Engineer: The binder covers a patch of strands, loops and flanking helices on a putative pre-16S rRNA nuclease from a Planctomycetota bacterium.

The target, possibly one domain of the protein, is: MSQQAPPSAPPPPPPGKVLAVDPGERRIGFAISDPERKFSFPLTQIERTTPERDAIRVIELVKEERVVLIVVGLPLLGRGEEGASADRARALGTWLAQVTGLPIVYCDESYSTRLAEKKLWAAGLSHAQRKARRDAVAAQGILETWIESGCPEGRPDSAGP

The starting minibinder, 89 residues long, is: GLSPAEREAAKNRRRAKEQMAYALGALEVAARAGNERKLEKLVAMLEYASETAKDEDYRRRFRELYRQVKAAFDRGDYDEILRVVKYFQ

Folding the sequences together gives this model.
Amino acid sequence: MSQQAPPSAPPPPPPGKVLAVDPGERRIGFAISDPERKFSFPLTQIERTTPERDAIRVIELVKEERVVLIVVGLPLLGRGEEGASADRARALGTWLAQVTGLPIVYCDESYSTRLAEKKLWAAGLSHAQRKARRDAVAAQGILETWIESGCPEGRPDSAGP
Amino acid sequence: GLSPAEREAAKNRRRAKEQMAYALGALEVAARAGNERKLEKLVAMLEYASETAKDEDYRRRFRELYRQVKAAFDRGDYDEILRVVKYFQ
Repeated sequence: MSQQAPPSAPPPPPPGKVLAVDPGERRIGFAISDPERKFSFPLTQIERTTPERDAIRVIELVKEERVVLIVVGLPLLGRGEEGASADRARALGTWLAQVTGLPIVYCDESYSTRLAEKKLWAAGLSHAQRKARRDAVAAQGILETWIESGCPEGRPDSAGP
Repeated sequence: GLSPAEREAAKNRRRAKEQMAYALGALEVAARAGNERKLEKLVAMLEYASETAKDEDYRRRFRELYRQVKAAFDRGDYDEILRVVKYFQ
């Protein structure tokens, strides 16, 4: 006869990996979180080609990494104003939602590229190696900011998936 | 060409190599800035990578990097963190 306290409930599953996206005119940077959303890592960057080819690459990334949420960097002007870069970020977010079917959130971010360059200089990489990684490291900065802000998802929702 | 298993292993090694290069650069920036909070998060990230990296050689490298950086961080010795980073580059 069991007289012990009931076994503790199984731990809840982790909330799932988040893909951060640094929108650029010619390239898109990507970063990925761990499933518990504690850390962020640069993942890759792609050169923009056609929407069809870009979609294939993004769908492959989302599937391979088992992404459940996408964070898009939203560059703002001073005092929170949006300009052409923010319009581009929002257009990318809309496209990502259509392509992946995943929820999209935005994170204020306006200077990740400069910090990314500083980190890449410190890593001892050549100029070509830094250029090849700059946008992924900028995306990592976006994801880091989002995580440090408490992983805000925008709307309060009932139980998750 | 490469088998599916060999392609996966090459991808895992490349990813771990990129993660270590990133970690070393981030450690250097944070240590030079005296950014204790950032260093603390990076130490935790190194521990995570030492447990989860899929490439076995890089998992061991992350473990050694973690041990040395954490010891230096716990002593508040940021110059030692910079020396460790240089050694691993």

How do the two fit together?

Analyst: The structures here are models, and every effect on binding is a prediction drawn from them. The binder's first helix runs from the target's E64 and E65, past F41 and P42, to K118 and K119. Its second helix covers the target's F39 and F41 and reaches E144 and E148.

Engineer: The first step is R to V at binder position 15. The arginine lies against the target's L43 and forms a salt bridge with E65. Does the mutation cost us any binding?

Analyst: Yes, predicted binding falls sharply, so the starting design stays. The variant has no reliable pose from which to read contacts. Valine has neither the charge nor the reach to pair with E65, which probably matters.

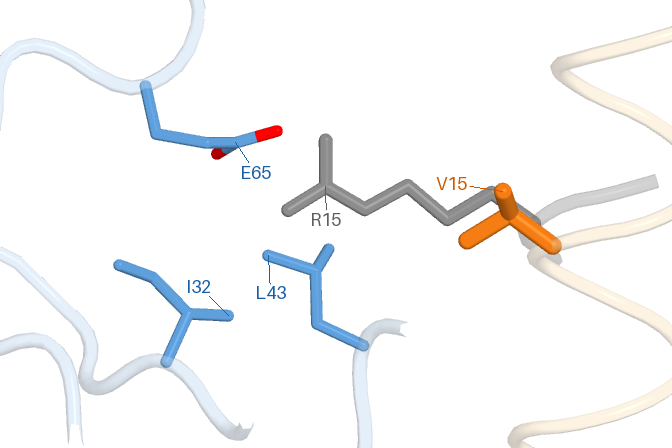
R to V at position 15 beside I32, L43 and E65, with the old side chain gray, the new one orange and target residues blue. Dashes in these pictures mark polar contacts in a single prediction; the text follows the consensus of the predictions, so the two can differ.

Engineer: Next, G to A at position 25 comes with V to Q at position 29. G25 grazes the target's K119, A122 and A123, while V29 rests on K118 and K119. Should I prioritize this pair?

Analyst: No, it is predicted to bind far worse and is dropped. Again the placement is uncertain. Alanine may crowd a close approach, or glutamine may sit poorly on the lysines' hydrocarbon stems, but the two effects can't be separated.

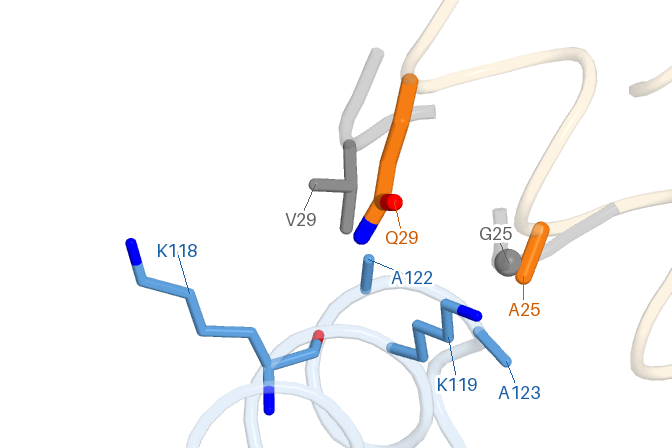
G to A at position 25 and V to Q at position 29, with target K118, K119, A122 and A123.

Engineer: Binder K11 forms a salt bridge with the target's E64. Does K to E at position 11 tend to improve or spoil binding?

Analyst: It spoils predicted binding badly, and we keep the lysine. No dependable pose emerges, but putting an acid opposite E64 plausibly turns attraction into repulsion.

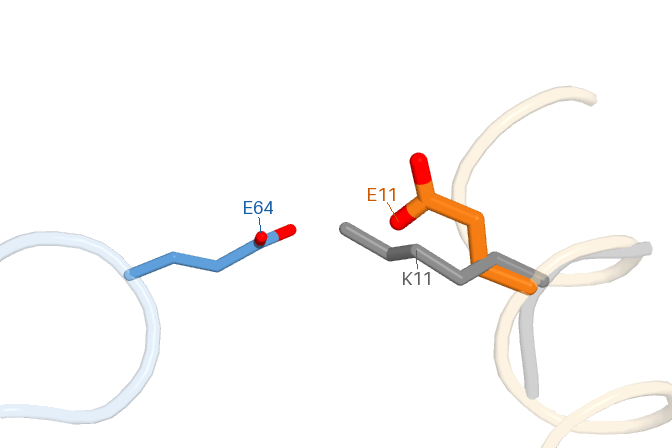
K to E at position 11, laid onto the earlier design's pose, with target E64.

Engineer: On the second helix, binder K38 pairs with the target's E144. Do we lose anything with K to Y at position 38?

Analyst: Yes, modelled binding is weaker, so K38 stays. The tyrosine lies against E144 and hydrogen bonds to both it and the target's K119. Those neutral contacts apparently don't make up for the lost charge pair.

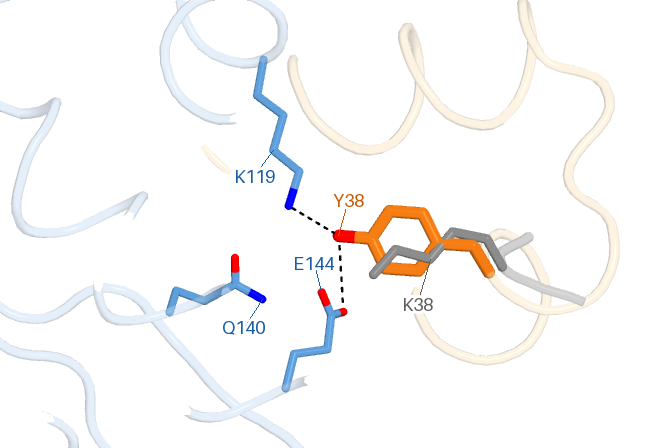
K to Y at position 38, with target K119, Q140 and E144.

Engineer: Binder A21 only brushes the target's A123. Is A to S at position 21 worth prioritizing?

Analyst: Not particularly. Expected binding is about the same, and alanine remains. Serine skims the target's A123 and L125, and seems too small to gain much from either.

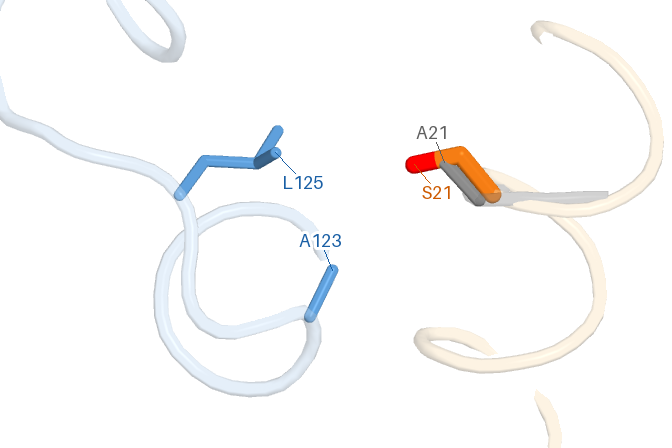
A to S at position 21, with target A123 and L125.

Engineer: Binder Y22 sits against the target's P42, V137 and Q140 and hydrogen bonds to K119 and Q140. Does Y to F at position 22 help or harm?

Analyst: It helps greatly in the prediction, and this becomes the best design so far. Phenylalanine keeps the packing on P42, V137 and Q140 without the hydrogen bonds. A hydroxyl must shed water to enter an interface, and these bonds may not repay that cost. The ring may also settle better without it.

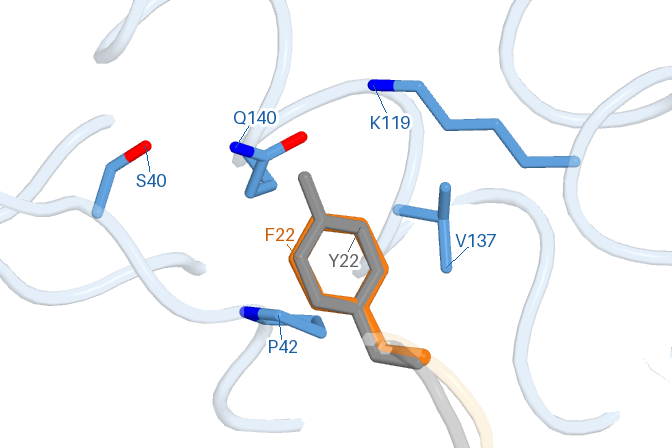
Y to F at position 22, with target S40, P42, K119, V137 and Q140.

Engineer: With F22 in place, binder K38 bridges to both E144 and E148 on the target. Is there a cost to K to N at position 38?

Analyst: Yes, a large predicted loss, so the mutation is left behind. Asparagine makes no lasting contact with the target. Together with the tyrosine result, that suggests these acids call for a long, positively charged partner.

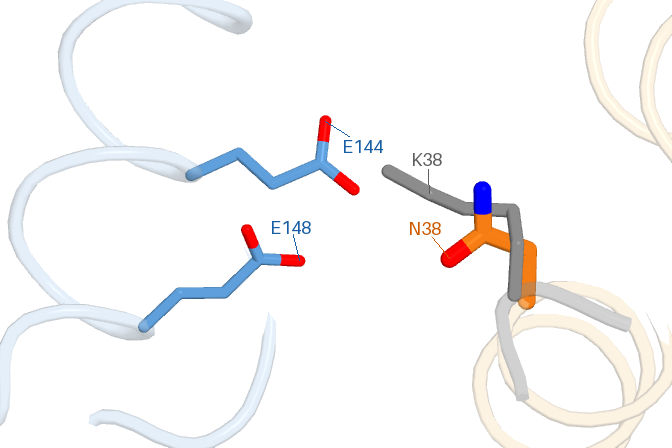
K to N at position 38, with target E144 and E148.

Engineer: Binder R15 still contacts the target's L43 and E65. Should R to E at position 15 be high on my list?

Analyst: No, computed binding drops steeply, and arginine stays. The glutamate finds no stable contact. It gives up the salt bridge and is probably repelled by E65 as well.

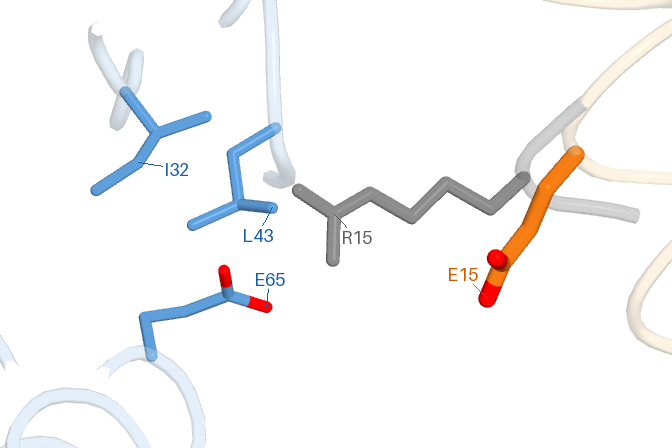
R to E at position 15, with target I32, L43 and E65.

Engineer: Take that same arginine, on L43 and paired with E65. Does R to K at position 15 improve binding or spoil it?

Analyst: It is predicted to spoil it severely, so we keep R15. Lysine still pairs with E65, but it loses the packing on L43 and comes near the like charge of the target's K17. Positive charge alone seems insufficient. Arginine's longer reach and flat end group may let it serve both L43 and E65.

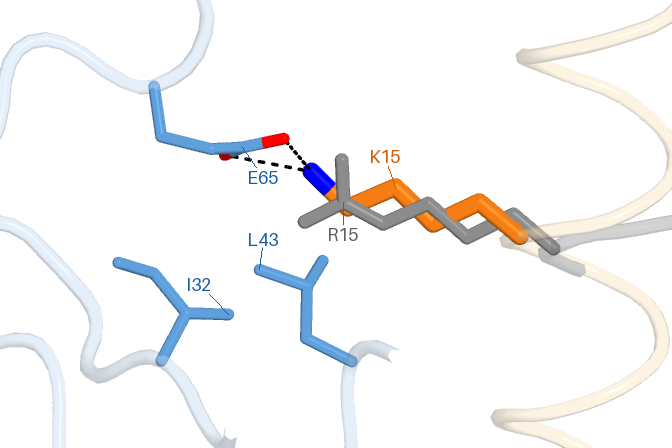
R to K at position 15, with target I32, L43 and E65.

Engineer: Binder E18 lies along the target's R133 and forms a salt bridge with it. Does E to D at position 18 cost us anything?

Analyst: No, predicted binding holds, though without a gain we keep E18. Aspartate preserves both the packing and the salt bridge, perhaps because R133 is flexible enough to meet a shorter acid.

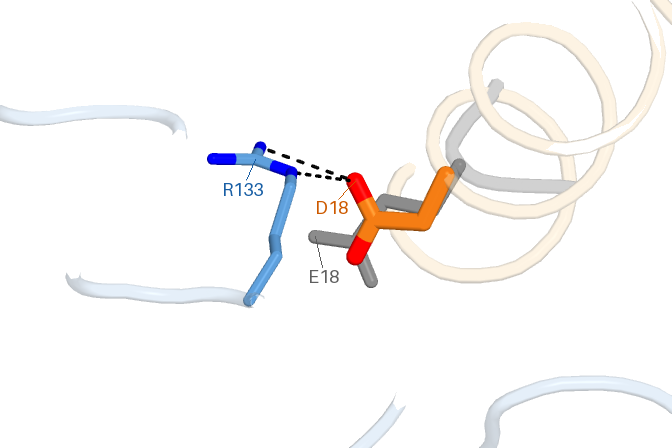
E to D at position 18, with target R133.

Engineer: This step combines A to S at position 26 with E to I at position 28. A26 has no regular contact with the target, and E28 rests on its A122. Should I prioritize the combination?

Analyst: Yes, predicted binding rises, and both mutations join F22 in the best design so far. S26 lightly touches the target's K119, and I28 rests on A122. A nonpolar side chain may suit that alanine better than an acid does, but neither mutation appears alone, so the credit can't be assigned.

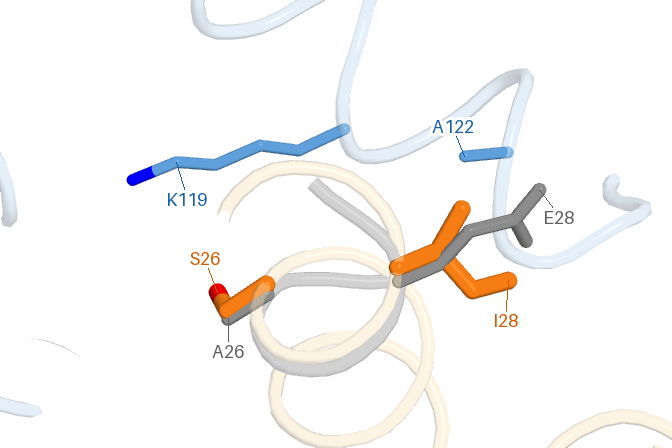
A to S at position 26 and E to I at position 28, with target K119 and A122.

Engineer: Now R to F at position 15 comes with F to L at position 22. In this design R15 pairs with the target's E65, and F22 contacts P42, V137 and Q140. Does binding tend to get better or worse?

Analyst: Far worse in the model, and neither mutation is kept. F15 only grazes P42 and L43, and L22 holds P42 and V137 but loses Q140. Binder Q19 gains packing and a backbone hydrogen bond at P42, while V29 loses its packing on the target's K119. The other arginine replacements make position 15 a suspect, so this says little about leucine alone.

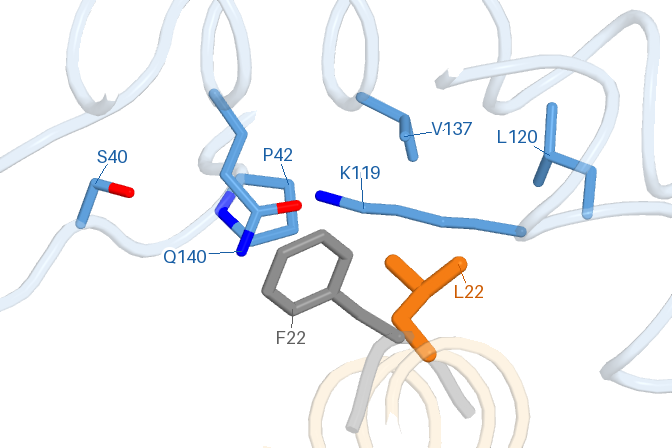
F to L at position 22, with target S40, P42, K119, L120, V137 and Q140.

Engineer: Binder A44 sits against the target's F39. Do we give up any binding with A to F at position 44?

Analyst: Yes, a great deal is predicted to go, and alanine stays. The new ring also sits against F39, so the contacts don't explain the loss. There may simply be too little room for it.

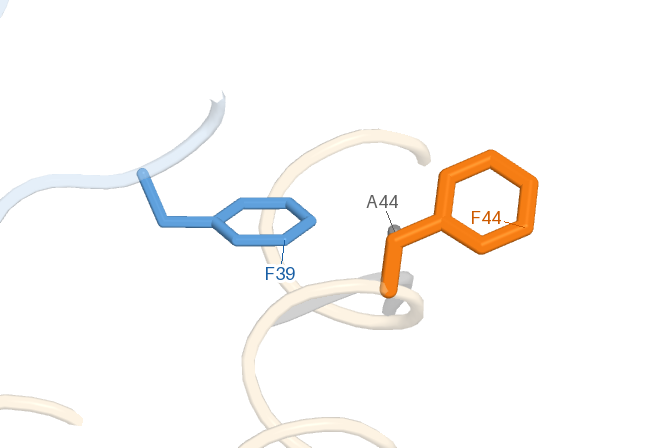
A to F at position 44, with target F39.

Engineer: Consider F to Y at position 22 with Y to M at position 48. F22 contacts the target's P42, V137 and Q140, and Y48 covers D34, F39 and F41. Is this one to prioritize?

Analyst: No, expected binding is much weaker, so F22 and Y48 remain. Y22 keeps P42 and Q140 and hydrogen bonds to the latter, but loses V137. M48 keeps both phenylalanines and loses D34. Tyrosine has already fared worse than phenylalanine at position 22, so the methionine's share is unclear.

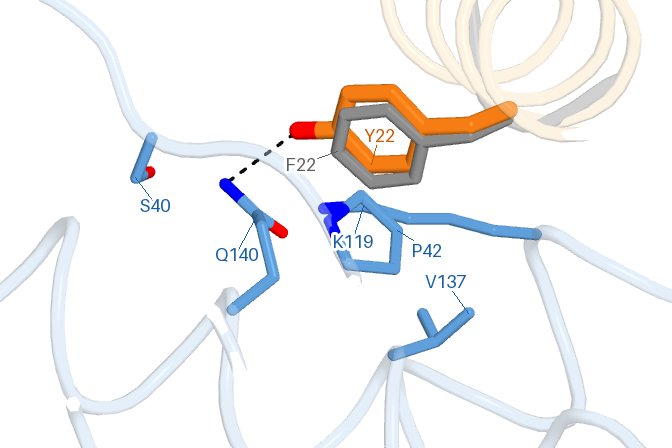
F to Y at position 22, with target S40, P42, K119, V137 and Q140.

Engineer: Binder S26 just brushes the target's K119. Does S to V at position 26 improve or spoil binding?

Analyst: It seems to do neither in the prediction, and we stay with serine. Valine packs against K119, but binder V29 loses its packing there and F22 loses the target's V137. The gain and the losses may cancel.

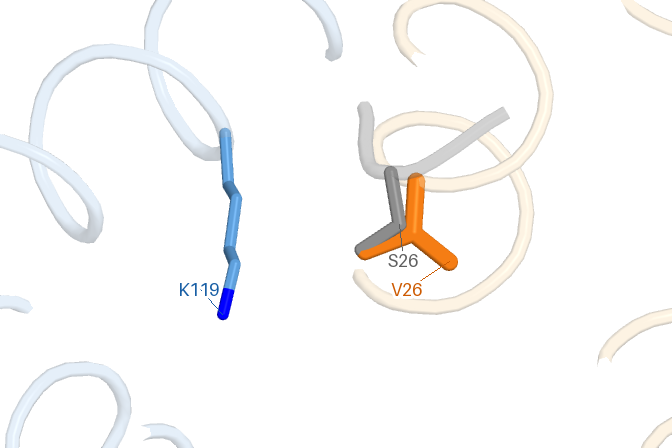
S to V at position 26, with target K119.

Engineer: Binder A21 still makes only a glancing contact with the target's A123. Does A to I at position 21 cost us binding?

Analyst: No, it gains predicted binding and becomes the best design so far. Isoleucine packs against the target's L125. Its larger nonpolar side chain probably covers a hydrophobic surface that alanine and serine are too short to use.

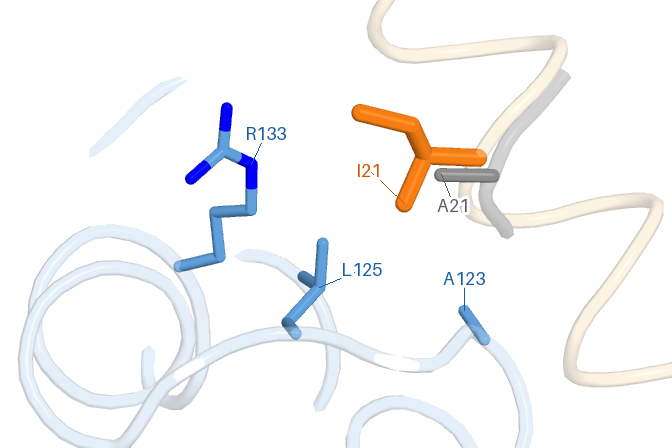
A to I at position 21, with target A123, L125 and R133.

Engineer: Which design comes out best overall?

Analyst: That one, with I21, F22, S26 and I28. It is predicted to bind far better than the start, with a confidently modelled interface in which binder Q89 also hydrogen bonds to the backbone of the target's A122 and A123.

Its sequence is: GLSPAEREAAKNRRRAKEQMIFALGSLIVAARAGNERKLEKLVAMLEYASETAKDEDYRRRFRELYRQVKAAFDRGDYDEILRVVKYFQ

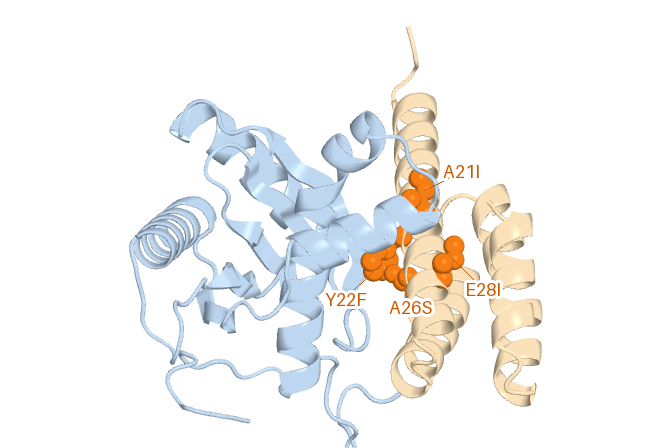
The whole final complex, with the target pale blue, the binder pale orange and side chains that differ from the start as orange spheres.

Engineer: So what does this target want from a binder?

Analyst: The predictions favor nonpolar packing held between charge pairs. That means phenylalanine at binder position 22 against the target's P42, V137 and Q140, and isoleucine at 21 against L125. Isoleucine at 28 on A122 is favored too, though only as tested with S26. Around them, the models favor lysine at 11 for E64, arginine specifically at 15 for E65 and L43, and lysine at 38 for E144 and E148. Either acid serves at 18 opposite R133.

Binder Q19, M45 and Y48 cover the target's F39 and F41 between them, V29 rests on K118 and K119, and K41 pairs with E148, but none of these is tested alone. The predictions argue against acids at 11 or 15, neutral replacements at 15 or 38, a hydroxyl on the ring at 22, a bulky ring at 44, and A25 combined with Q29.